Substitutions in a minibinder modelled against a cupin type-1 domain-containing protein from Pseudomonadota

A proline in a loop near the target's C-terminus formed a small nonpolar landmark in a site otherwise rich in acidic residues, with further hydrophobic surface on nearby strands. An 86-residue minibinder met this site mainly through its first helix, the end of its fourth helix and its C-terminal tail. All structures and effects on binding were computed, and none was measured.

Target sequence: MTKSVAITINEEFSRVKFLKNRTPETNDEETKDAFALLSEYRDGGIYVAHYSGFSEWERHLNGDEFVQILGGETMLILLEGNQEKRNNLSSGQMLVIPKGVWHRFESANGVKVMTITPQPTEHSTERPIGT

Starting binder: DRRARRLQFAFRNLVRYFERSDGRIIGLSRRDFETLLRFLRRLADGKIDPYDFEKYLASADDPEEKRGAELYIKNVRKRYRLGASI

In silico complex, binder last:
Amino acid sequence: MTKSVAITINEEFSRVKFLKNRTPETNDEETKDAFALLSEYRDGGIYVAHYSGFSEWERHLNGDEFVQILGGETMLILLEGNQEKRNNLSSGQMLVIPKGVWHRFESANGVKVMTITPQPTEHSTERPIGT
Amino acid sequence: DRRARRLQFAFRNLVRYFERSDGRIIGLSRRDFETLLRFLRRLADGKIDPYDFEKYLASADDPEEKRGAELYIKNVRKRYRLGASI
């Protein structure tokens, strides 16, 4: 039974560094220790991250994304056409991002987030135009 | 290496995604799609350093591998996030 082992999420966050003042242009070297892949799951993975600042815009064409806030708070912004739907999420809250919806996290004071994310991920540093 | 493991995982997911769509997502000829897919599999297996493609491209002797690297750079590298993804 070597493939099913319990993961203690708080211990995983102790190994993940708090990345402060992330921007959409923050590169892979700067982010490498702020994110962790906890497990494979279906067509993607289960991830955790700890940062403040702004993520890139992302979308996942292969399925919906589960997002759960485990600490701090964040604005989660979803693009519906040309309009932003802004969701303020704090610890204990969750949201499902529909397949193909561009989204971005903005967290002034920091967030501990866990996601179940179908891969691959499309991304953009700039606000995408809708494709 | 945990970073390498995450990258190989990302490439495995990308290979599966392209295979299931039979290449329709990427818009290449059948031959170029198969060349790209072979290159992506080598990335997923950890046989190619994804961060040193210009050096790889300059030193590659196999035309098939060189074409695969070019297709990856043009069609995949910018579009898809392969490192941290939250």
């Amino acid at each position: 039974m070597t493939k099913s082992v319990a993961i203690t999420i708080n211990e995983e966050f102790s190994r993940v560094k708090f990345l402060k003042n992330r921007t959409p242009e923050t590169n892979d070297e700067e982010t490498k220790d702020a994110f962790a892949l906890l497990s494979e799951y279906r067509d993607g993975g289960i991830y955790v991250a700890h940062y403040s600042g702004f993520s890139e815009w992302e979308r996942h064409l292969n399925g919906d994304e589960f997002v759960q806030i485990l600490g701090g708070e964040t604005m989660l912004i979803l693009l519906e056409g040309n309009q932003e739907k802004r969701n303020n999420l704090s610890s204990g809250q969750m949201l499902v991002i529909p397949k193909g919806v561009w989204h971005r996290f903005e967290s002034a004071n920091g967030v501990k987030v866990m996601t179940i994310t179908p891969q691959p991920t499309e991304h953009s540093t700039e606000r995408p135009i809708g494709t | 290496d945990r970073r390498a493991r995450r990258l190989q995982f990302a490439f495995r997911n990308l290979v599966r995604y392209f295979e299931r769509s039979d290449g329709r997502i990427i818009g290449l000829s059948r031959r170029d799609f198969e060349t790209l897919l072979r290159f992506l599999r080598r990335l997923a297996d950890g046989k190619i350093d994804p961060y040193d493609f210009e050096k790889y491209l300059a030193s590659a002797d196999d035309p098939e591998e060189k074409r695969g690297a070019e297709l990856y750079i043009k069609n995949v590298r910018k579009r898809y996030r392969l490192g941290a993804s939250i």

Substitutions and numbered positions refer to the binder. Each variant was built on the running best, initially the starting design, and compared with it.

The first variant combined R3Y, K78P, Y80F and S85P, and predicted binding was improved. In helix 1, Tyr3 packed on target Lys32, giving up a salt bridge to target Glu29 but removing a like-charge pairing with the lysine. In the tail, Pro85 replaced a barely engaged serine, packing on target Tyr47 and hydrogen bonding through its backbone to Thr121. Pro78 and Phe80 kept their predecessors' contacts. Charge relief and a stiffer tail may both have helped, though no substitution was isolated. This variant became the running best.

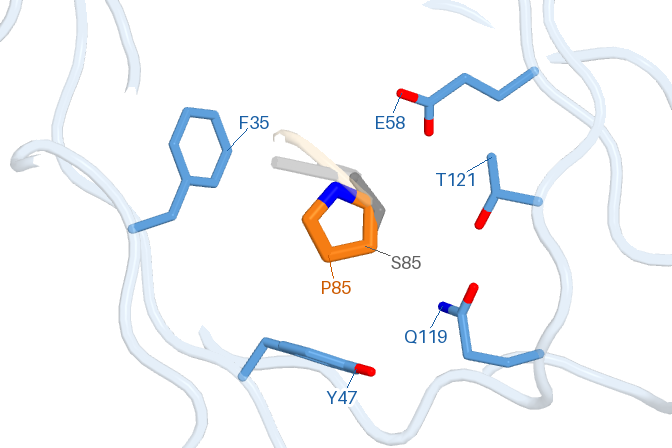
S85P near target Tyr47 and Thr121, with the old side chain gray, the new one orange and target residues blue. Dashes in these pictures mark polar contacts in a single prediction; some don't hold up in repeat predictions, and the text doesn't count them.

R6L, R20A, R81V and A84K together were computed to be unfavorable. Leu6 could not make the arginine's hydrogen bonds to the target backbone at Lys32 and Phe35. Ala20 lost the salt bridge to target Asp43, and Val81 those to Asp28 and Glu56. Lys84 formed its own with Glu56, apparently too little to offset the loss of three arginines on this acidic surface.

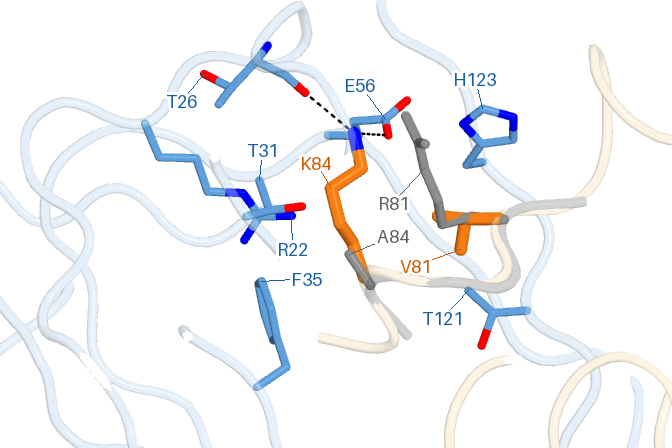
R81V and A84K with target Thr26, Thr31, Phe35, Glu56, Thr121 and His123.

With R6W, F9K, Y51N and R81L, the modelled interface deteriorated. Leu81 kept the backbone pairing with target Thr121 but had no charge for Asp28 and Glu56. Lys9, in helix 1, gained a salt bridge to target Glu40 while surrendering the phenylalanine's packing on Leu37, Gly44 and Gly45. Trp6 offered packing without hydrogen bonds, and position 51 made no steady contact before or after.

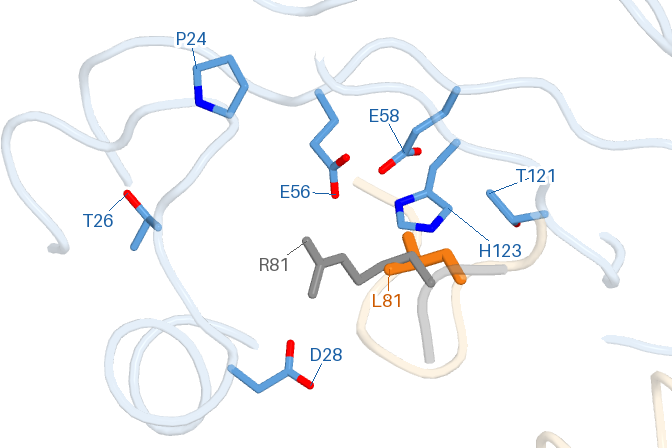
R81L with target Asp28, Glu56, Thr121 and His123.

F9I, Y17W, R79F and P85V left predicted binding essentially unchanged, and the running best was retained. Ile9 still covered target Leu37 and Glu40, and Val85 still packed on Tyr47. Trp17, in helix 1, kept target Asn62 and Pro120 and added Leu61. At the end of helix 4, Phe79 lost a salt bridge to target Glu122 but also a like-charge approach to Arg59, so gains and losses may have cancelled.

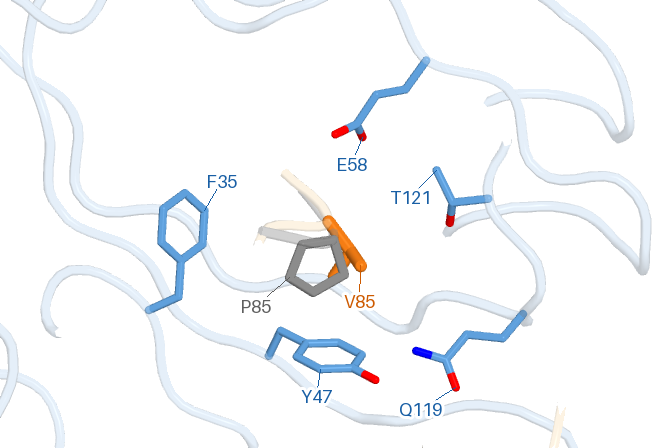
P85V with target Phe35, Tyr47 and Thr121.

The set F9R, R79N, A84R and P85S was expected to reduce affinity. Arg84 formed salt bridges to target Asp28 and Glu56, but lay near the like-charged Arg22. Arg9 paired with target Glu40 while binder Arg12 lost that same partner, suggesting competition for one carboxylate. Asn79 gave up target Glu122, and Ser85 only grazed the surface that proline had occupied.

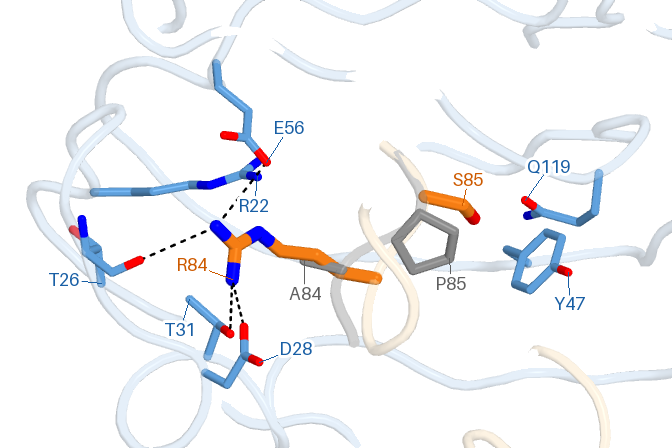
A84R and P85S with target Arg22, Asp28, Thr31, Tyr47 and Glu56.

When Y17K was paired with F80L, the modelled interaction got much weaker. Both original rings had packed on target Pro120. Lys17 still reached it but lost Asn62, while Leu80, in the tail, left both Pro120 and Glu122. Binder Leu14 also lost the proline, suggesting that the nonpolar cluster around it had come apart.

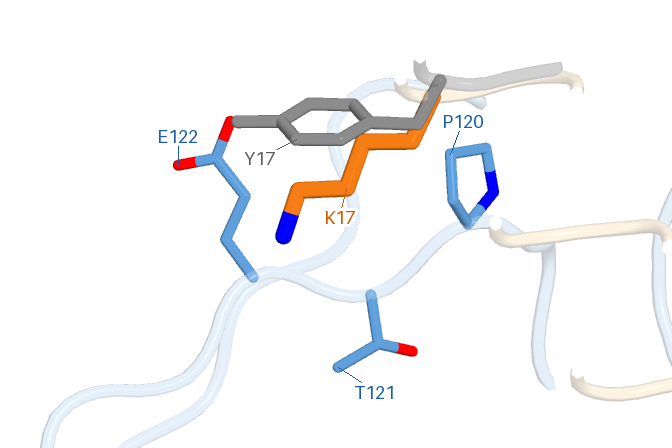
Y17K with target Pro120, Thr121 and Glu122, the old binder laid onto the new pose.

F80A with A84M was computed to be strongly unfavorable. Ala80 was too short to pack on target Pro120 and Glu122. Met84 kept target Phe35 and added Arg22 and Thr31, so the missing ring was the likelier cause.

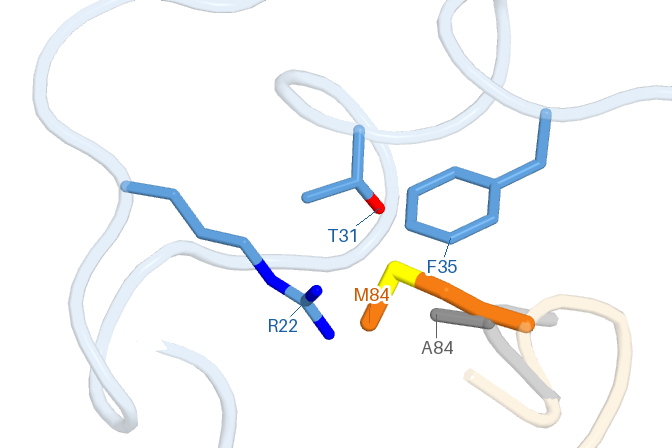
A84M with target Arg22, Thr31 and Phe35.

For R12L and Y17M, predicted binding was reduced. Leu12, in helix 1, could not replace the salt bridge to target Glu40. Met17 touched target Pro120 but not Asn62, which a broad ring had spanned. Either loss could have been responsible.

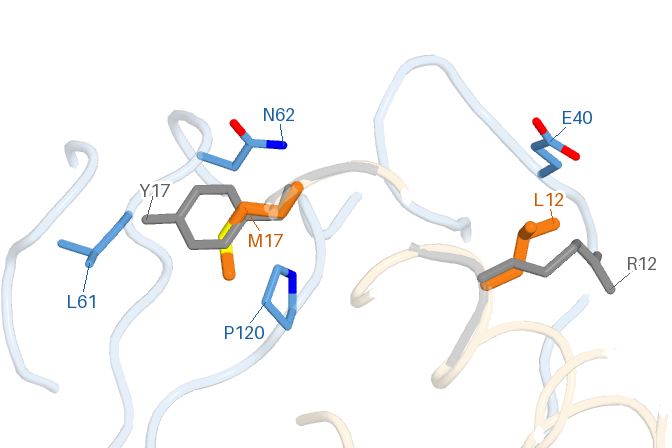
Y17M and R12L with target Glu40, Leu61, Asn62 and Pro120.

R6M, F9H, Y17F and I86F produced no appreciable change in the modelled interface and were not adopted. Phe17 kept target Asn62 and Pro120, suggesting that the ring mattered more than the hydroxyl. His9 stayed on target Leu37 and Glu40, and Met6 traded hydrogen bonds for packing. The terminal Phe86 occupied much the same hydrophobic site as isoleucine, among target Phe35, Tyr47, Ala49 and Thr115.

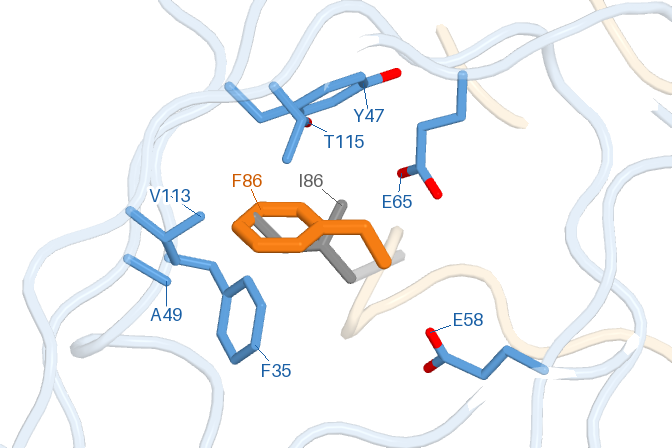
I86F with target Phe35, Tyr47, Ala49, Val113 and Thr115.

R6Q and I86V were computed to be about neutral, leaving the running best in place. Gln6 packed on target Ala36 and Leu37 without the arginine's hydrogen bonds, which therefore seemed dispensable. The smaller Val86 left target Phe35 and Tyr47 but found nonpolar partners in Phe105 and Val113.

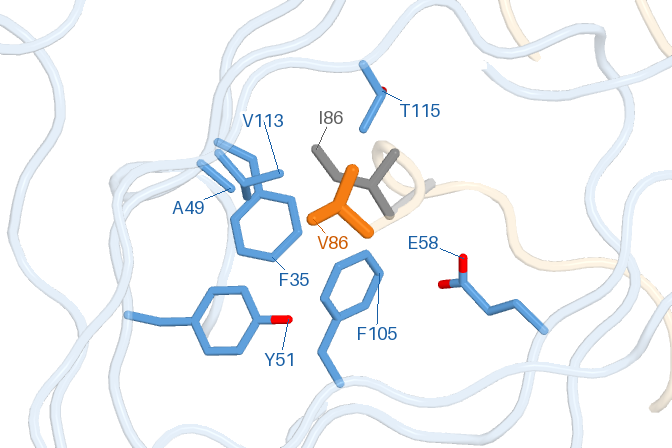
I86V with target Phe35, Ala49, Phe105, Val113 and Thr115.

On introducing R6F, F9H, R77Y and I86K, the modelled interaction got weaker. Lys86 made no steady contact, and binder Arg81 lost its links to target Asp28 and Thr121, suggesting a loosened tail. Phe6 packed only on target Tyr47, His9 hydrogen bonded to Glu40 and Tyr47, and position 77 had little contact in either form.

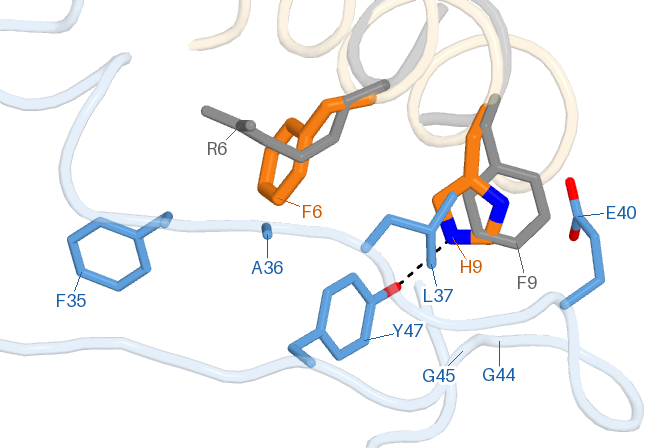
F9H and R6F with target Leu37, Glu40, Gly44 and Tyr47.

The pair R6W and R20M was computed to be unfavorable. Trp6 packed broadly on target Phe35, Ala36, Leu37 and Tyr47 but lost the hydrogen bonds. Met20, in helix 1, lost the salt bridge to target Asp43. Because other variants had tolerated losing those hydrogen bonds, the salt bridge or the bulk of tryptophan was the more plausible cause.

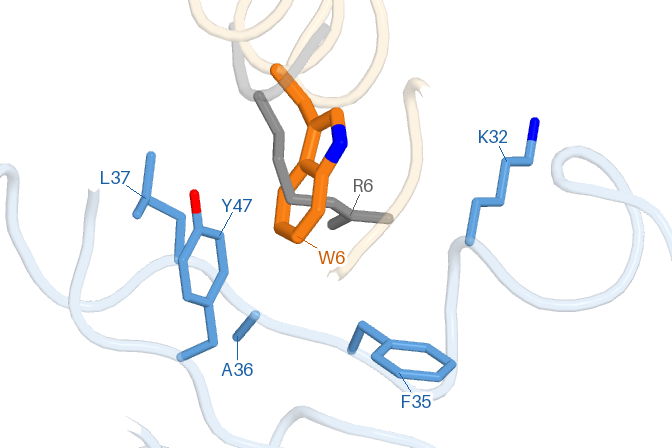
R6W with target Lys32, Phe35, Ala36, Leu37 and Tyr47.

With F9H, R12E, L14Q and P85V, predicted binding was sharply reduced. The binder could not be placed reliably, so its new contacts were unknown. His9 and Val85 had each appeared in neutral variants. That cast suspicion on Glu12, which could repel target Glu40, and Gln14, a polar replacement for the leucine on target Pro120.

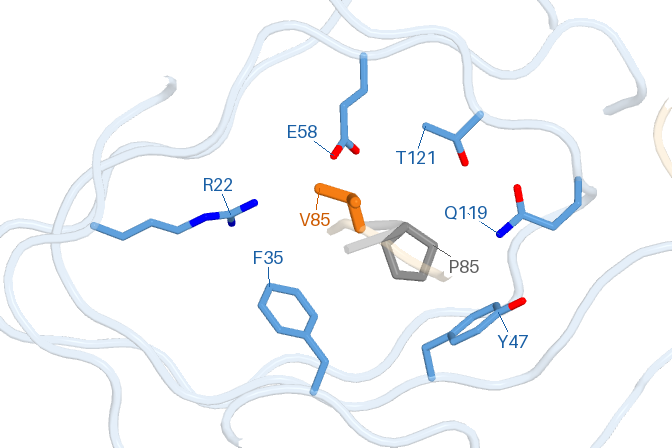
P85V with target Phe35, Tyr47 and Thr121.

Y3S and Y17L were expected to reduce affinity greatly. Ser3 still touched target Lys32, though with far less surface to offer, and Leu17 kept Pro120 but lost Asn62. The result fitted a preference for rings at these positions without separating the two.

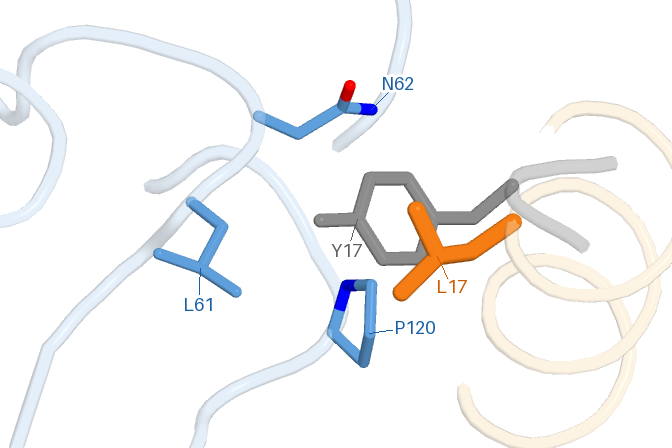
Y17L with target Leu61, Asn62 and Pro120.

After Y3L and R79Y, the modelled interface deteriorated markedly. Leu3 remained on target Lys32. Tyr79 kept the backbone pairing with target His123 but lost Glu122, and binder Pro78 lost its hydrogen bond to His123. Since a variant containing Phe79 had also lost Glu122 and was neutral, the contacts did not fully explain the size of the effect.

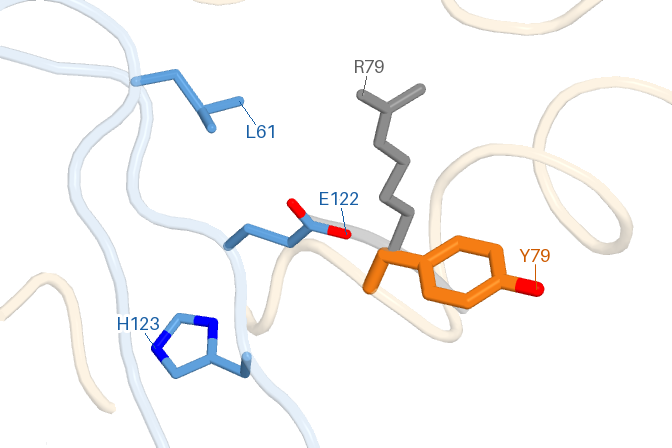
R79Y with target Leu61, Glu122 and His123.

Y17R combined with F80M was computed to be highly unfavorable. Arg17 lost target Asn62, and Met80 kept Glu122 but no longer packed on Pro120. Long, flexible side chains appeared to be poor substitutes for the two flat rings around the proline.

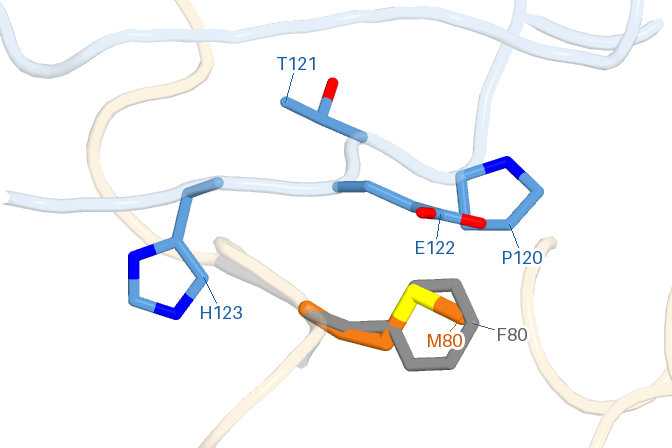
F80M with target Pro120, Thr121, Glu122 and His123.

For R2D, R6D, L14I and I86D, predicted binding was about the same, and the running best stood. Asp2 and Asp6 largely withdrew from the target, while Ile14 preserved the packing on Pro120. Asp86 formed a salt bridge with target Arg22 and a hydrogen bond to target Tyr51, despite approaching the like-charged Glu58. These polar contacts may have compensated for lost hydrophobic ones.

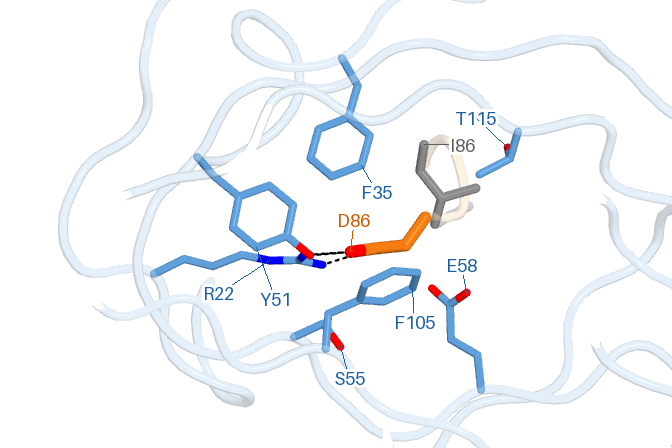
I86D with target Arg22, Phe35, Tyr51, Glu58 and Phe105.

Y3H, R79N, F80T and I86H made the modelled interaction far weaker. Thr80 lost target Pro120 and Glu122, and Asn79 also released Glu122. His3 stayed on target Lys32, and His86 kept part of the terminal packing. The loss of Phe80 was a feature shared with several other large predicted declines.

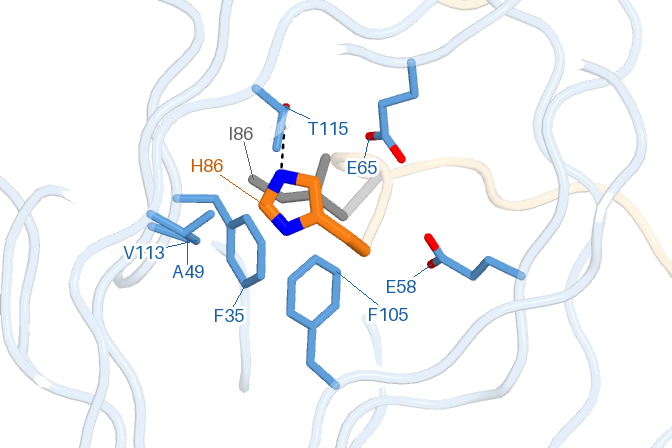
I86H with target Phe35, Glu58, Phe105 and Thr115.

Y3W with L82I was expected to enhance affinity. The larger indole of Trp3 kept target Lys32 and extended over Asp28 and Glu29 in the same helix. Ile82, in the tail, only brushed target Asp28, while binder Tyr51 gained packing on Glu29 and binder Gly83 a backbone hydrogen bond to Asp28. The wider ring was the more evident explanation, although it was not tested alone. Both substitutions were carried forward.

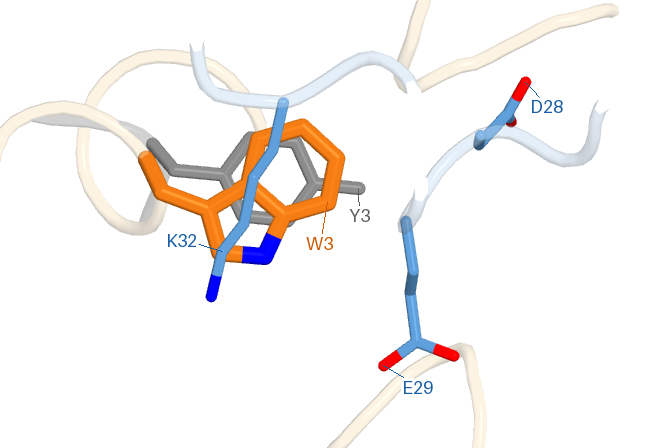
Y3W with target Asp28, Glu29 and Lys32.

This variant was the best overall. It differed from the start by R3W, K78P, Y80F, L82I and S85P, with improved predicted binding and a confidently modelled interface.

Final binder: DRWARRLQFAFRNLVRYFERSDGRIIGLSRRDFETLLRFLRRLADGKIDPYDFEKYLASADDPEEKRGAELYIKNVRPRFRIGAPI

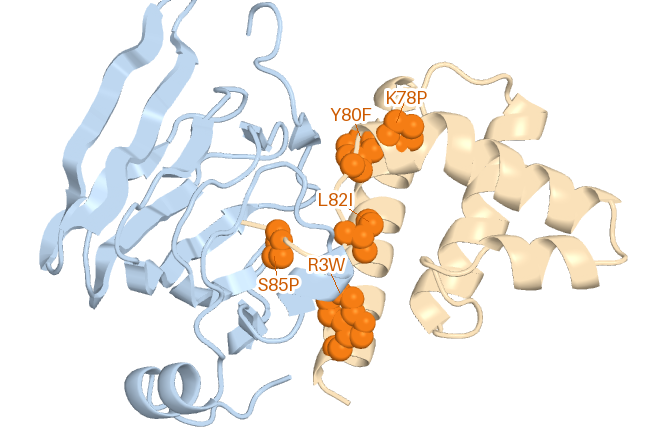
The whole final complex, with the target pale blue, the binder pale orange and the side chains that differ from the start as orange spheres.

Although substitutions were always tested in groups, the predictions favored a consistent arrangement. Around target Pro120, they favored aromatic rings at positions 17 and 80 and a branched nonpolar residue at 14. Over target Asp28, Glu29 and Lys32, they favored a large aromatic at position 3. Arginines at 12, 20 and 81 suited target Glu40, Asp43 and the acidic group around Glu56, respectively. The backbone of positions 78 to 81 hydrogen bonded to target Thr121 and His123, while proline or valine at 85 covered Tyr47. Position 9 suited an uncharged side chain on target Leu37. Positions 6 and 86 were more permissive, with isoleucine, valine, phenylalanine and even aspartate accommodated at 86.

The predictions argued against nonaromatic residues at 17 or 80, smaller residues at 3, and removing or reversing the charges at 12, 20 and 81. Adding positive charge at 9, 84 or 86 also accompanied weaker predicted binding, despite the acidity of the target.